Recognition of a Bradyrhizobium DUF6894 protein by an antibody Fv

The surface that the antibody covered on its target, a DUF6894 domain-containing protein from Bradyrhizobium, comprised a helical face, neighbouring strands and an acidic loop. All structures and binding effects described here were computed with a model, not measured.

Target sequence: MVRYFFDIRDDTGLYADEEGLEFQTQREAEIEATQTLSGLARDLAAHEDRTDVAIEVRTDAGRVFQAALIFEPPTTKE

Starting Fv: VH: QVQLVQSGAEVKKPGASVKVSCKASGYNITNSIMNWVRQAPGQGLEWMGEIEPGNGGTYYDEKFQGRVTMTRDTSISTAYMELSRLRSDDTAVYYCARERFVGFFTLDYWGQGTTVTVSS VL: DIQMTQSPSFLSASVGDRVTITCRASQSVGDSLAWYQQKPEKAPKRLIYKANRLDSGVPSRFSGSGSGTEFTLTISSLQPEDFATYYCQQYDDARLTFGQGTKLEIK

Structure prediction before any mutation:
Amino acid sequence: MVRYFFDIRDDTGLYADEEGLEFQTQREAEIEATQTLSGLARDLAAHEDRTDVAIEVRTDAGRVFQAALIFEPPTTKE
Amino acid sequence: QVQLVQSGAEVKKPGASVKVSCKASGYNITNSIMNWVRQAPGQGLEWMGEIEPGNGGTYYDEKFQGRVTMTRDTSISTAYMELSRLRSDDTAVYYCARERFVGFFTLDYWGQGTTVTVSS
Amino acid sequence: DIQMTQSPSFLSASVGDRVTITCRASQSVGDSLAWYQQKPEKAPKRLIYKANRLDSGVPSRFSGSGSGTEFTLTISSLQPEDFATYYCQQYDDARLTFGQGTKLEIK
């Protein structure tokens, strides 16, 4: 079991995960990051207050991976 | 460890407002969502809305839109719910409950509840 | 909005019985479902999240199953301390909704 910390970054700053979650594999932590992004997307729609968000995943040994949800408006021709 | 402590019971007259506080300890409130849920006597649980204490963003159930205001003071780790234009059917126990950003595994810690009685 | 319907609304059972409470969602919520126990004059306590994951410190006689629109909470051998009201709650949407509750009384 390894404890992974899921820090959330958006345009207002970094929100450090002080509690973490334990997983046996990094693949499980990747699935958790994806599920957290899904929840953030639903919450962004409800609050209408942010467009992009990243999850920066670390262990006590350092950074491991990150994932992001990016909202890009369609390109205007003008 | 994680603990949510709410303000004491309130007795109000119809037309008044009430503001309930929820003081968090054992975690940083900016890393979570605070939900408010009420329960009328003998009734079920009714979600009222949520606030993200980090940015102050709110989302209210339509039933309470226009009467409820959720705020926070991060310097004292406290969330607030204010309900205005009270009527007798607002008599209930009001709970704060934490929703963690990670996993969004929903309401993992609850305050002890605040009884609000609205009577003429 | 996602409506949650519990059955039965009231249940009377004996110590040692196997008890099942059912929760139906008006649309799929995937596995984003929690179960709460509420004893008189207490705040709700989460028992199960993600449909079937038991919270820390919850007795193993409690279990959850289901996905999508139909979910169950099972108590395999009812104990006197299990007298309470039980609620299901979906969190697939930011707007959280609860079932109406199931009051469990011990005979």

Numbering is sequential along each chain. Antibody residues are marked VH or VL, and unmarked residues belong to the target. Initially, CDR-H3 lay across the target's hydrophobic residues and acidic loop, while CDR-H2 and CDR-L3 met the helical face. Each round was compared with the reference, the best design up to that point.

Round 1 changed VH glycine 57 to serine, VH tyrosine 59 to leucine, VL serine 32 to lysine and VL lysine 50 to tyrosine. The predicted interaction with the target benefited, and the variant became the reference. VH Ser57 hydrogen-bonded to His47, which the glycine had only grazed, and VH Leu59 packed against His47 as well as Ala46. VL Tyr50 bonded to Gln35, while VL Lys32 found no stable partner. A closer fit to the helical face probably explained the gain.

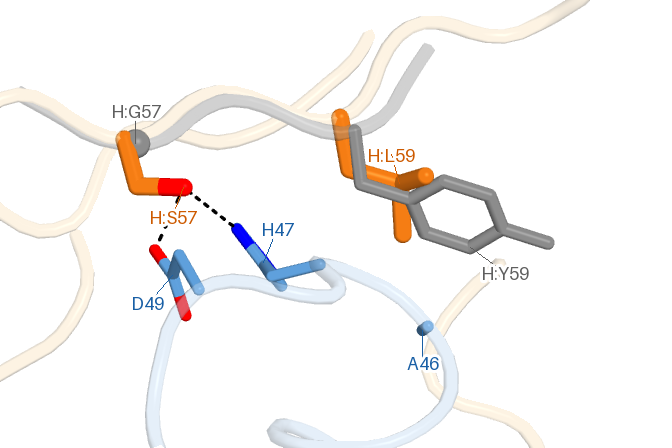
VH glycine 57 to serine and tyrosine 59 to leucine near Ala46, His47 and Asp49, with old side chains gray, new ones orange and target residues blue. Only one of the repeated predictions is pictured each time, with dashes for its possible hydrogen bonds; the description keeps to bonds found in a majority of the models.

Round 2 changed VH glycine 54 to alanine and VL aspartate 92 to tyrosine. For this binder, the pair was predicted to be about neutral, and it was not kept. VH Ala54 added packing against Tyr15 without evident benefit, and VL residue 92 only brushed Arg42 in either form.

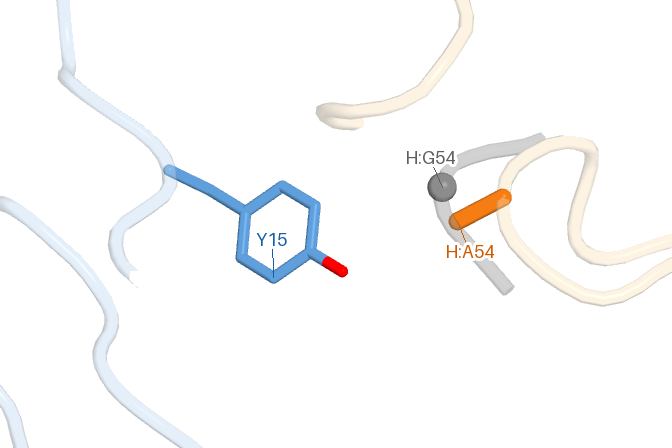
VH glycine 54 to alanine beside Tyr15.

Round 3 changed VH threonine 30 to methionine, VH valine 102 to lysine and VH phenylalanine 104 to glutamate. Modelled engagement of the target waned sharply, and the variant could not be placed reliably. VH Thr30 had rested against Tyr15, and VH Val102 against Phe6, Asp17 and Leu21. Bringing charges into a largely hydrophobic contact may have cost too much in lost hydration.

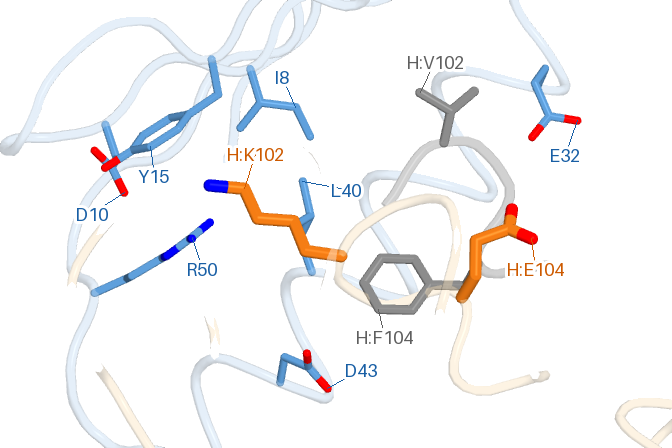
VH valine 102 to lysine and phenylalanine 104 to glutamate, laid onto the reference pose near Ile8, Glu32, Leu40 and Asp43.

Round 4 changed VH glutamate 99 to proline, VL aspartate 92 to threonine and VL alanine 94 to valine. The set merited attention because it greatly impaired predicted binding. No dependable pose emerged. VH Glu99 had formed a salt bridge with Arg42, against which VL Ala94 had packed. Proline removed that charge and may also have distorted CDR-H3.

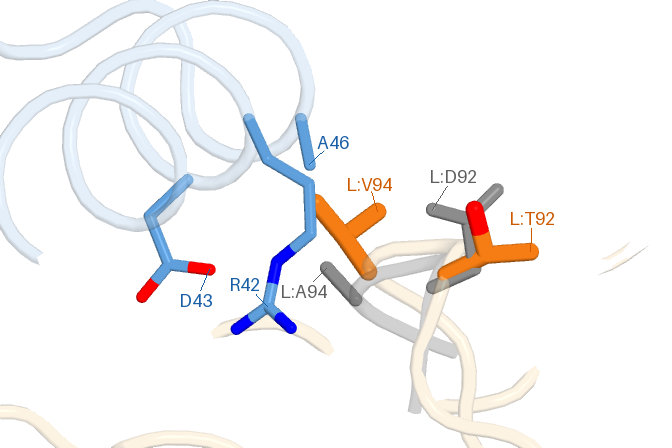
VL alanine 94 to valine and aspartate 92 to threonine, laid onto the reference pose near Arg42, Asp43 and Ala46.

Round 5 changed VH asparagine 31 to glycine, VL tyrosine 91 to serine and VL aspartate 92 to tyrosine. In the model, these seemed to help binding greatly, and the variant became the reference. VH Gly31 gave up a hydrogen bond to the Ala16 backbone, while both VL positions met Arg42 as before. Elsewhere, VH Phe104 and VL Lys32 gained contacts with Gln35. The loops may have settled differently, but the contacts did not explain so large a gain.

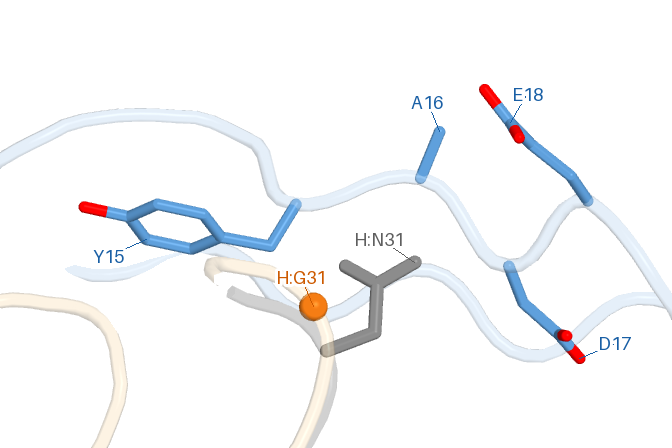
VH asparagine 31 to glycine beside Tyr15, Ala16, Asp17 and Glu18.

Round 6 changed VH threonine 30 to methionine, VH leucine 59 to aspartate, VH arginine 100 to lysine and VH valine 102 to threonine. The computed interaction suffered badly. The pose shifted, and all four positions lost their partners. VH Arg100 had held both Asp17 and the Gly20 backbone, a double role for which lysine is probably less suited.

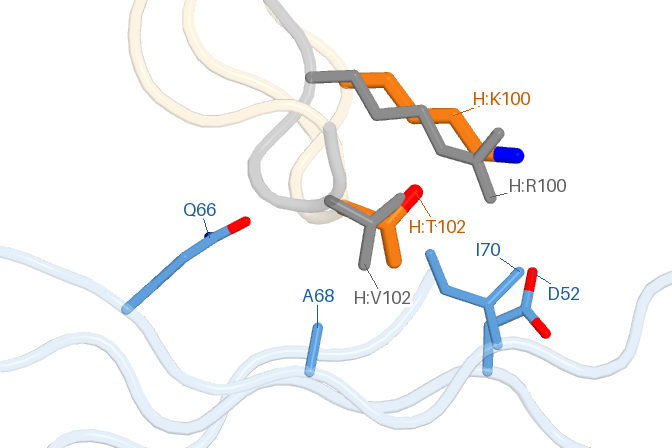
VH valine 102 to threonine and arginine 100 to lysine, with the reference laid onto the variant's pose near Asp52, Gln66, Ala68 and Ile70.

Round 7 changed VH glutamate 50 to asparagine and VL alanine 94 to glutamate. For this Fv, the replacements strongly hindered predicted binding. VH Asn50 shed a like-charge contact with Asp43 but lost the hydrogen bond to His47. VL Glu94 placed a new carboxylate near Asp43, probably trading the alanine's packing against Arg42 for repulsion.

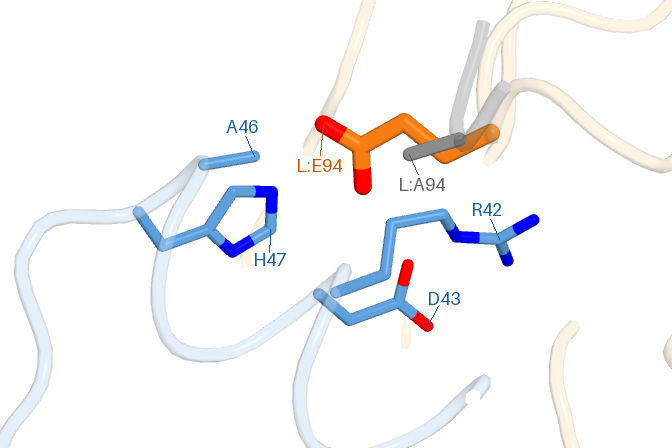
VL alanine 94 to glutamate among Arg42, Asp43, Ala46 and His47.

Round 8 changed VH asparagine 55 to glycine, VH serine 57 to tyrosine and VL lysine 32 to glutamine. Predicted engagement fell steeply. VH Tyr57 lost the serine's hold on His47, and the bond from VH Glu50 to that histidine also vanished. VL residue 32 switched from Gln35 to Arg42. The aromatic ring may have disrupted the arrangement around His47.

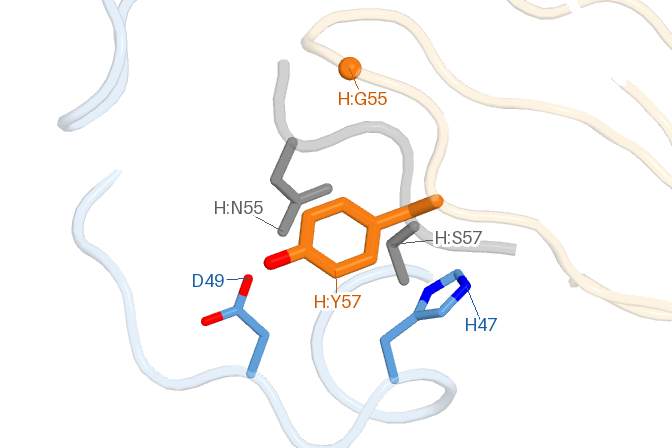
VH serine 57 to tyrosine and asparagine 55 to glycine near His47 and Asp49.

Round 9 changed VH arginine 98 to histidine, VH phenylalanine 101 to isoleucine, VL tyrosine 50 to histidine and VL tyrosine 92 to glutamine. The combination was notable for severely impairing modelled binding, and its pose was uncertain. VH Arg98 had paired with Glu19, VH Phe101 had covered Ile8 and Leu40, and VL Tyr50 had bonded to Glu32. The smaller side chains plausibly fell short of these partners.

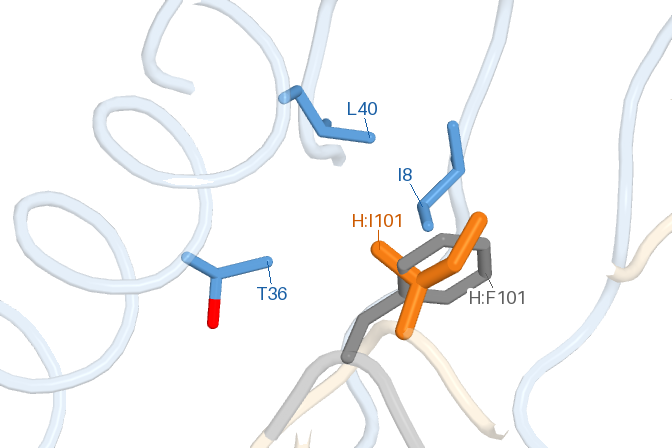
VH phenylalanine 101 to isoleucine near Ile8, Thr36 and Leu40.

Round 10 changed VH serine 57 to arginine, VH valine 102 to isoleucine, VH glycine 103 to serine and VL arginine 53 to threonine. The set seemed neutral for predicted binding and was not retained. VH Arg57 kept the His47 bond and added a salt bridge to Asp49, while VH Ile102 extended its packing to Leu21. Loss of the bond between VH Glu50 and His47 may have offset these additions.

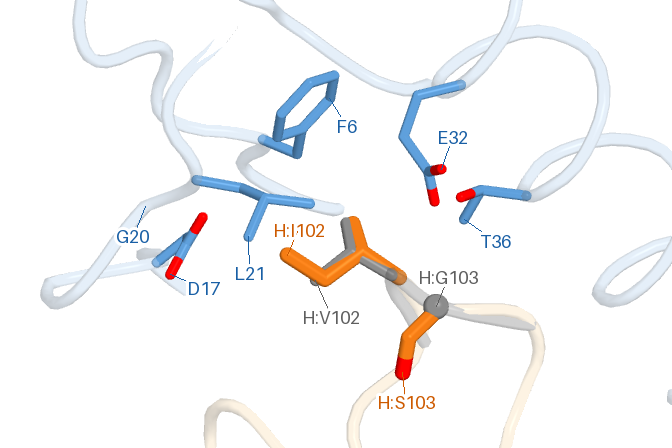
VH valine 102 to isoleucine and glycine 103 to serine near Phe6, Leu21 and Glu32.

Round 11 changed VH glycine 103 to histidine and, in the framework, VL tyrosine 49 to phenylalanine. The modelled interaction benefited, and this variant became the reference. VH His103 packed against Leu21 in place of a backbone bond to Glu32, while VL Phe49 made no lasting contact. VH Phe104 gained packing against Thr36, Leu40 and Asp43, which perhaps outweighed the lost salt bridge between VH Glu99 and Arg42.

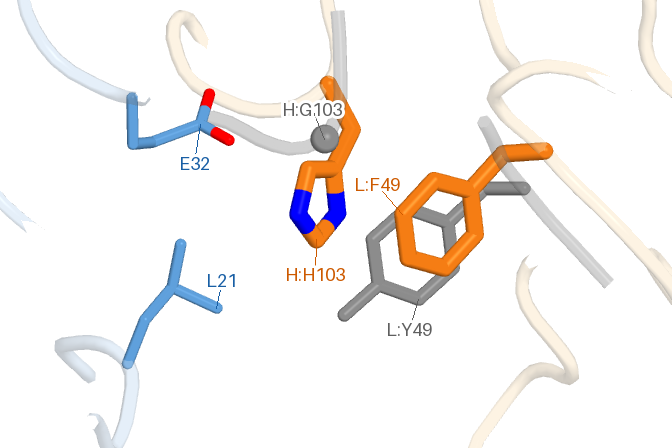
VH glycine 103 to histidine and VL tyrosine 49 to phenylalanine near Leu21 and Glu32.

Round 12 changed VH asparagine 28 to aspartate, VH phenylalanine 101 to glutamate and VL tyrosine 92 to arginine. For this binder, they were predicted to hinder binding greatly. VH Glu101 set a charge against nonpolar Ile8, where the ring had been, and VL Arg92 faced Arg42 with a like charge instead of a hydrogen bond. Either mismatch could have been responsible.

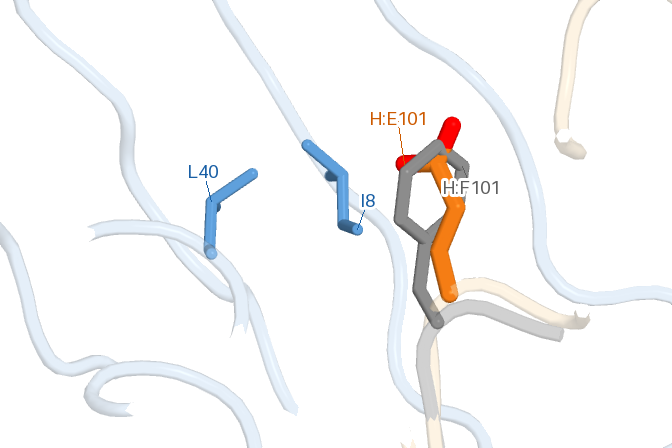
VH phenylalanine 101 to glutamate beside Ile8 and Leu40.

Round 13 changed VH leucine 59 to valine and VL alanine 94 to glycine. Computed engagement waned markedly. VH Val59 still reached His47 but no longer Ala46, and VL Gly94 lost faint contacts with Asp43 and Ala46. Trimming both side chains probably left this part of the interface underfilled.

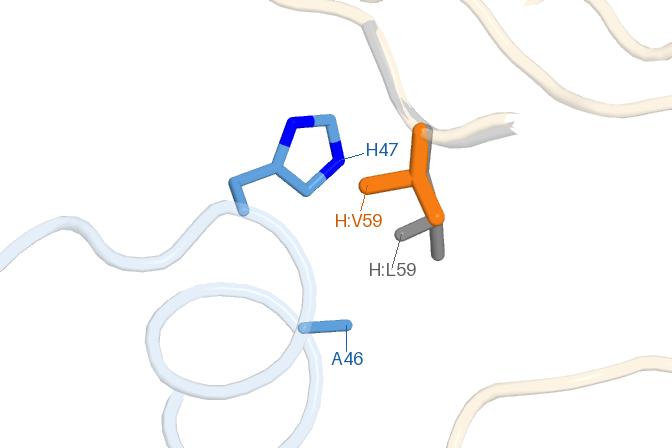
VH leucine 59 to valine beside Ala46 and His47.

Round 14 changed VH glutamate 52 to glutamine, VH serine 57 to tyrosine and VH histidine 103 to lysine. The variant deserved a look because its predicted binding was much poorer. VH Gln52 turned a like-charge contact with Asp43 into a hydrogen bond, and VH Lys103 still met Leu21. However, VH Tyr57 bonded to Asp49 instead of His47 and lay against the histidine, apparently displacing VH Glu50 and VH Leu59 from it.

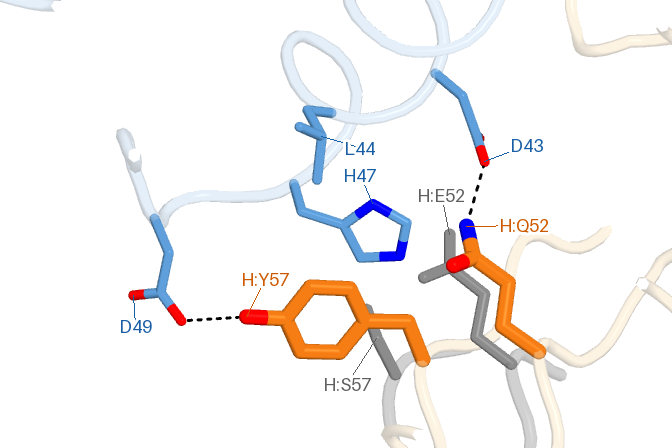
VH serine 57 to tyrosine and glutamate 52 to glutamine near Asp43, His47 and Asp49.

Round 15 changed VH leucine 59 to tyrosine, VH histidine 103 to alanine, VH phenylalanine 105 to leucine and VL tyrosine 50 to lysine. In the model, these seemed to hurt binding severely. VH Phe105 had covered Gly39, Arg42 and Asp43, whereas the leucine lay against Leu21, suggesting a rearranged CDR-H3. A new salt bridge from VL Lys50 to Glu32 evidently did not compensate.

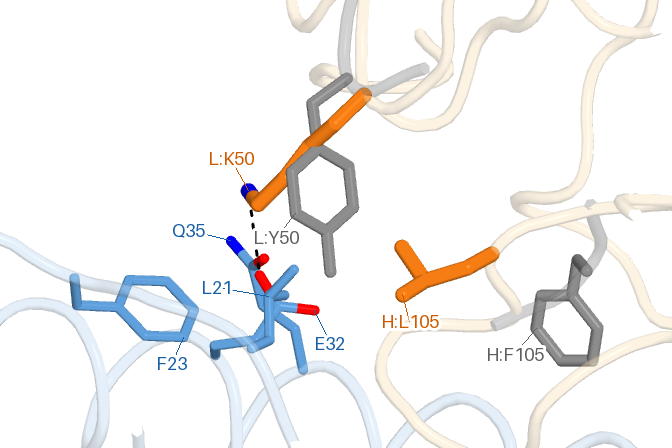
VL tyrosine 50 to lysine and VH phenylalanine 105 to leucine, with the reference laid onto the variant's pose near Leu21, Glu32 and Gln35.

Round 16 changed VH glycine 31 to threonine, VH glycine 54 to alanine, VL lysine 32 to asparagine and VL tyrosine 92 to aspartate. The predicted interaction was essentially unaffected, and the reference stood. Both VH replacements packed more fully against Tyr15, perhaps balancing the loss of VL Lys32's bond to Gln35. VL Asp92 held Arg42 through a backbone bond.

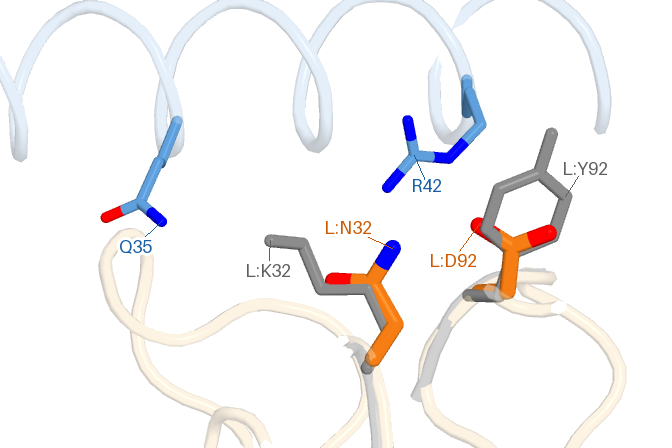
VL tyrosine 92 to aspartate and lysine 32 to asparagine near Gln35 and Arg42.

Round 17 changed VH methionine 34 to isoleucine, VH glycine 54 to glutamine, VH histidine 103 to aspartate and VL tyrosine 92 to phenylalanine. For this Fv, the set greatly hindered computed binding. VH Asp103 left Leu21 and lay near Glu32, where repulsion was plausible. VL Phe92, lacking the hydroxyl, still packed against Arg42 but no longer bonded to it.

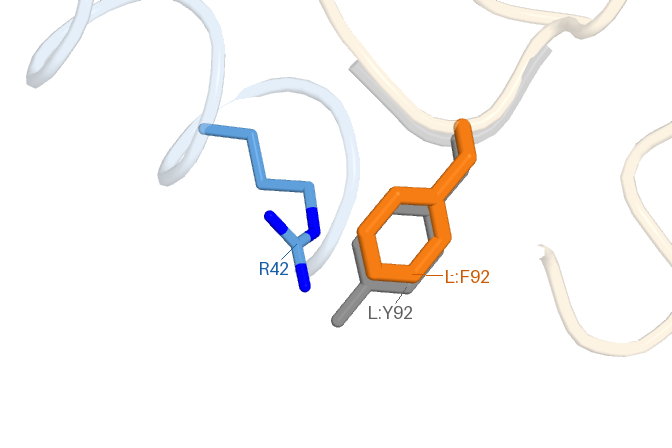
VL tyrosine 92 to phenylalanine beside Arg42.

The best design was that of round 11, which also carried the replacements of rounds 1 and 5. Its interface was modelled with confidence, and its predicted binding far exceeded that of the starting Fv.

Final Fv: VH: QVQLVQSGAEVKKPGASVKVSCKASGYNITGSIMNWVRQAPGQGLEWMGEIEPGNGSTLYDEKFQGRVTMTRDTSISTAYMELSRLRSDDTAVYYCARERFVHFFTLDYWGQGTTVTVSS VL: DIQMTQSPSFLSASVGDRVTITCRASQSVGDKLAWYQQKPEKAPKRLIFYANRLDSGVPSRFSGSGSGTEFTLTISSLQPEDFATYYCQQSYDARLTFGQGTKLEIK

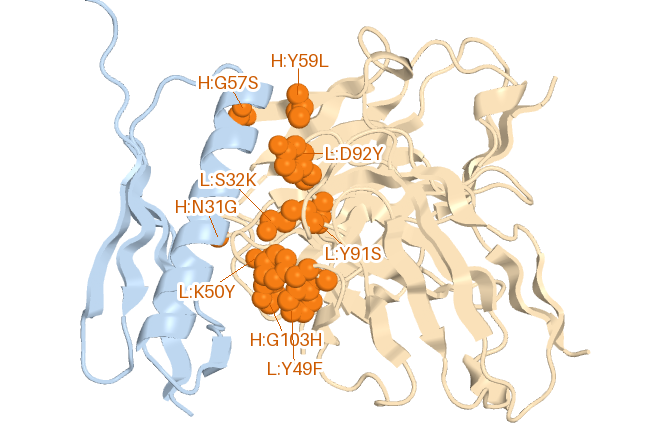
The final complex, with the target pale blue, the binder pale orange and side chains that differ from the start as orange spheres.

The predictions favored a CDR-H3 that was basic toward the acidic loop and largely nonpolar beyond it. VH Arg98 and VH Arg100 paired with Glu19 and Asp17, while phenylalanines at VH 101, 104 and 105, valine or isoleucine at VH 102 and histidine at VH 103 covered the strands and helical face. Around Ala46 and His47, they favored hydrogen bonds from VH Glu50 and from serine or arginine at VH 57, with VH Leu59 and VL Ala94 filling the adjacent space. VL Tyr50 suited Glu32 and Gln35, and either tyrosine or aspartate at VL 92 suited Arg42.

The disfavored variants carried charges at VH 101 to 104, tyrosine at VH 57, shortened side chains near Ala46, or new like charges beside Arg42 or Asp43. Because replacements always came in groups, each preference for a single position remained an inference.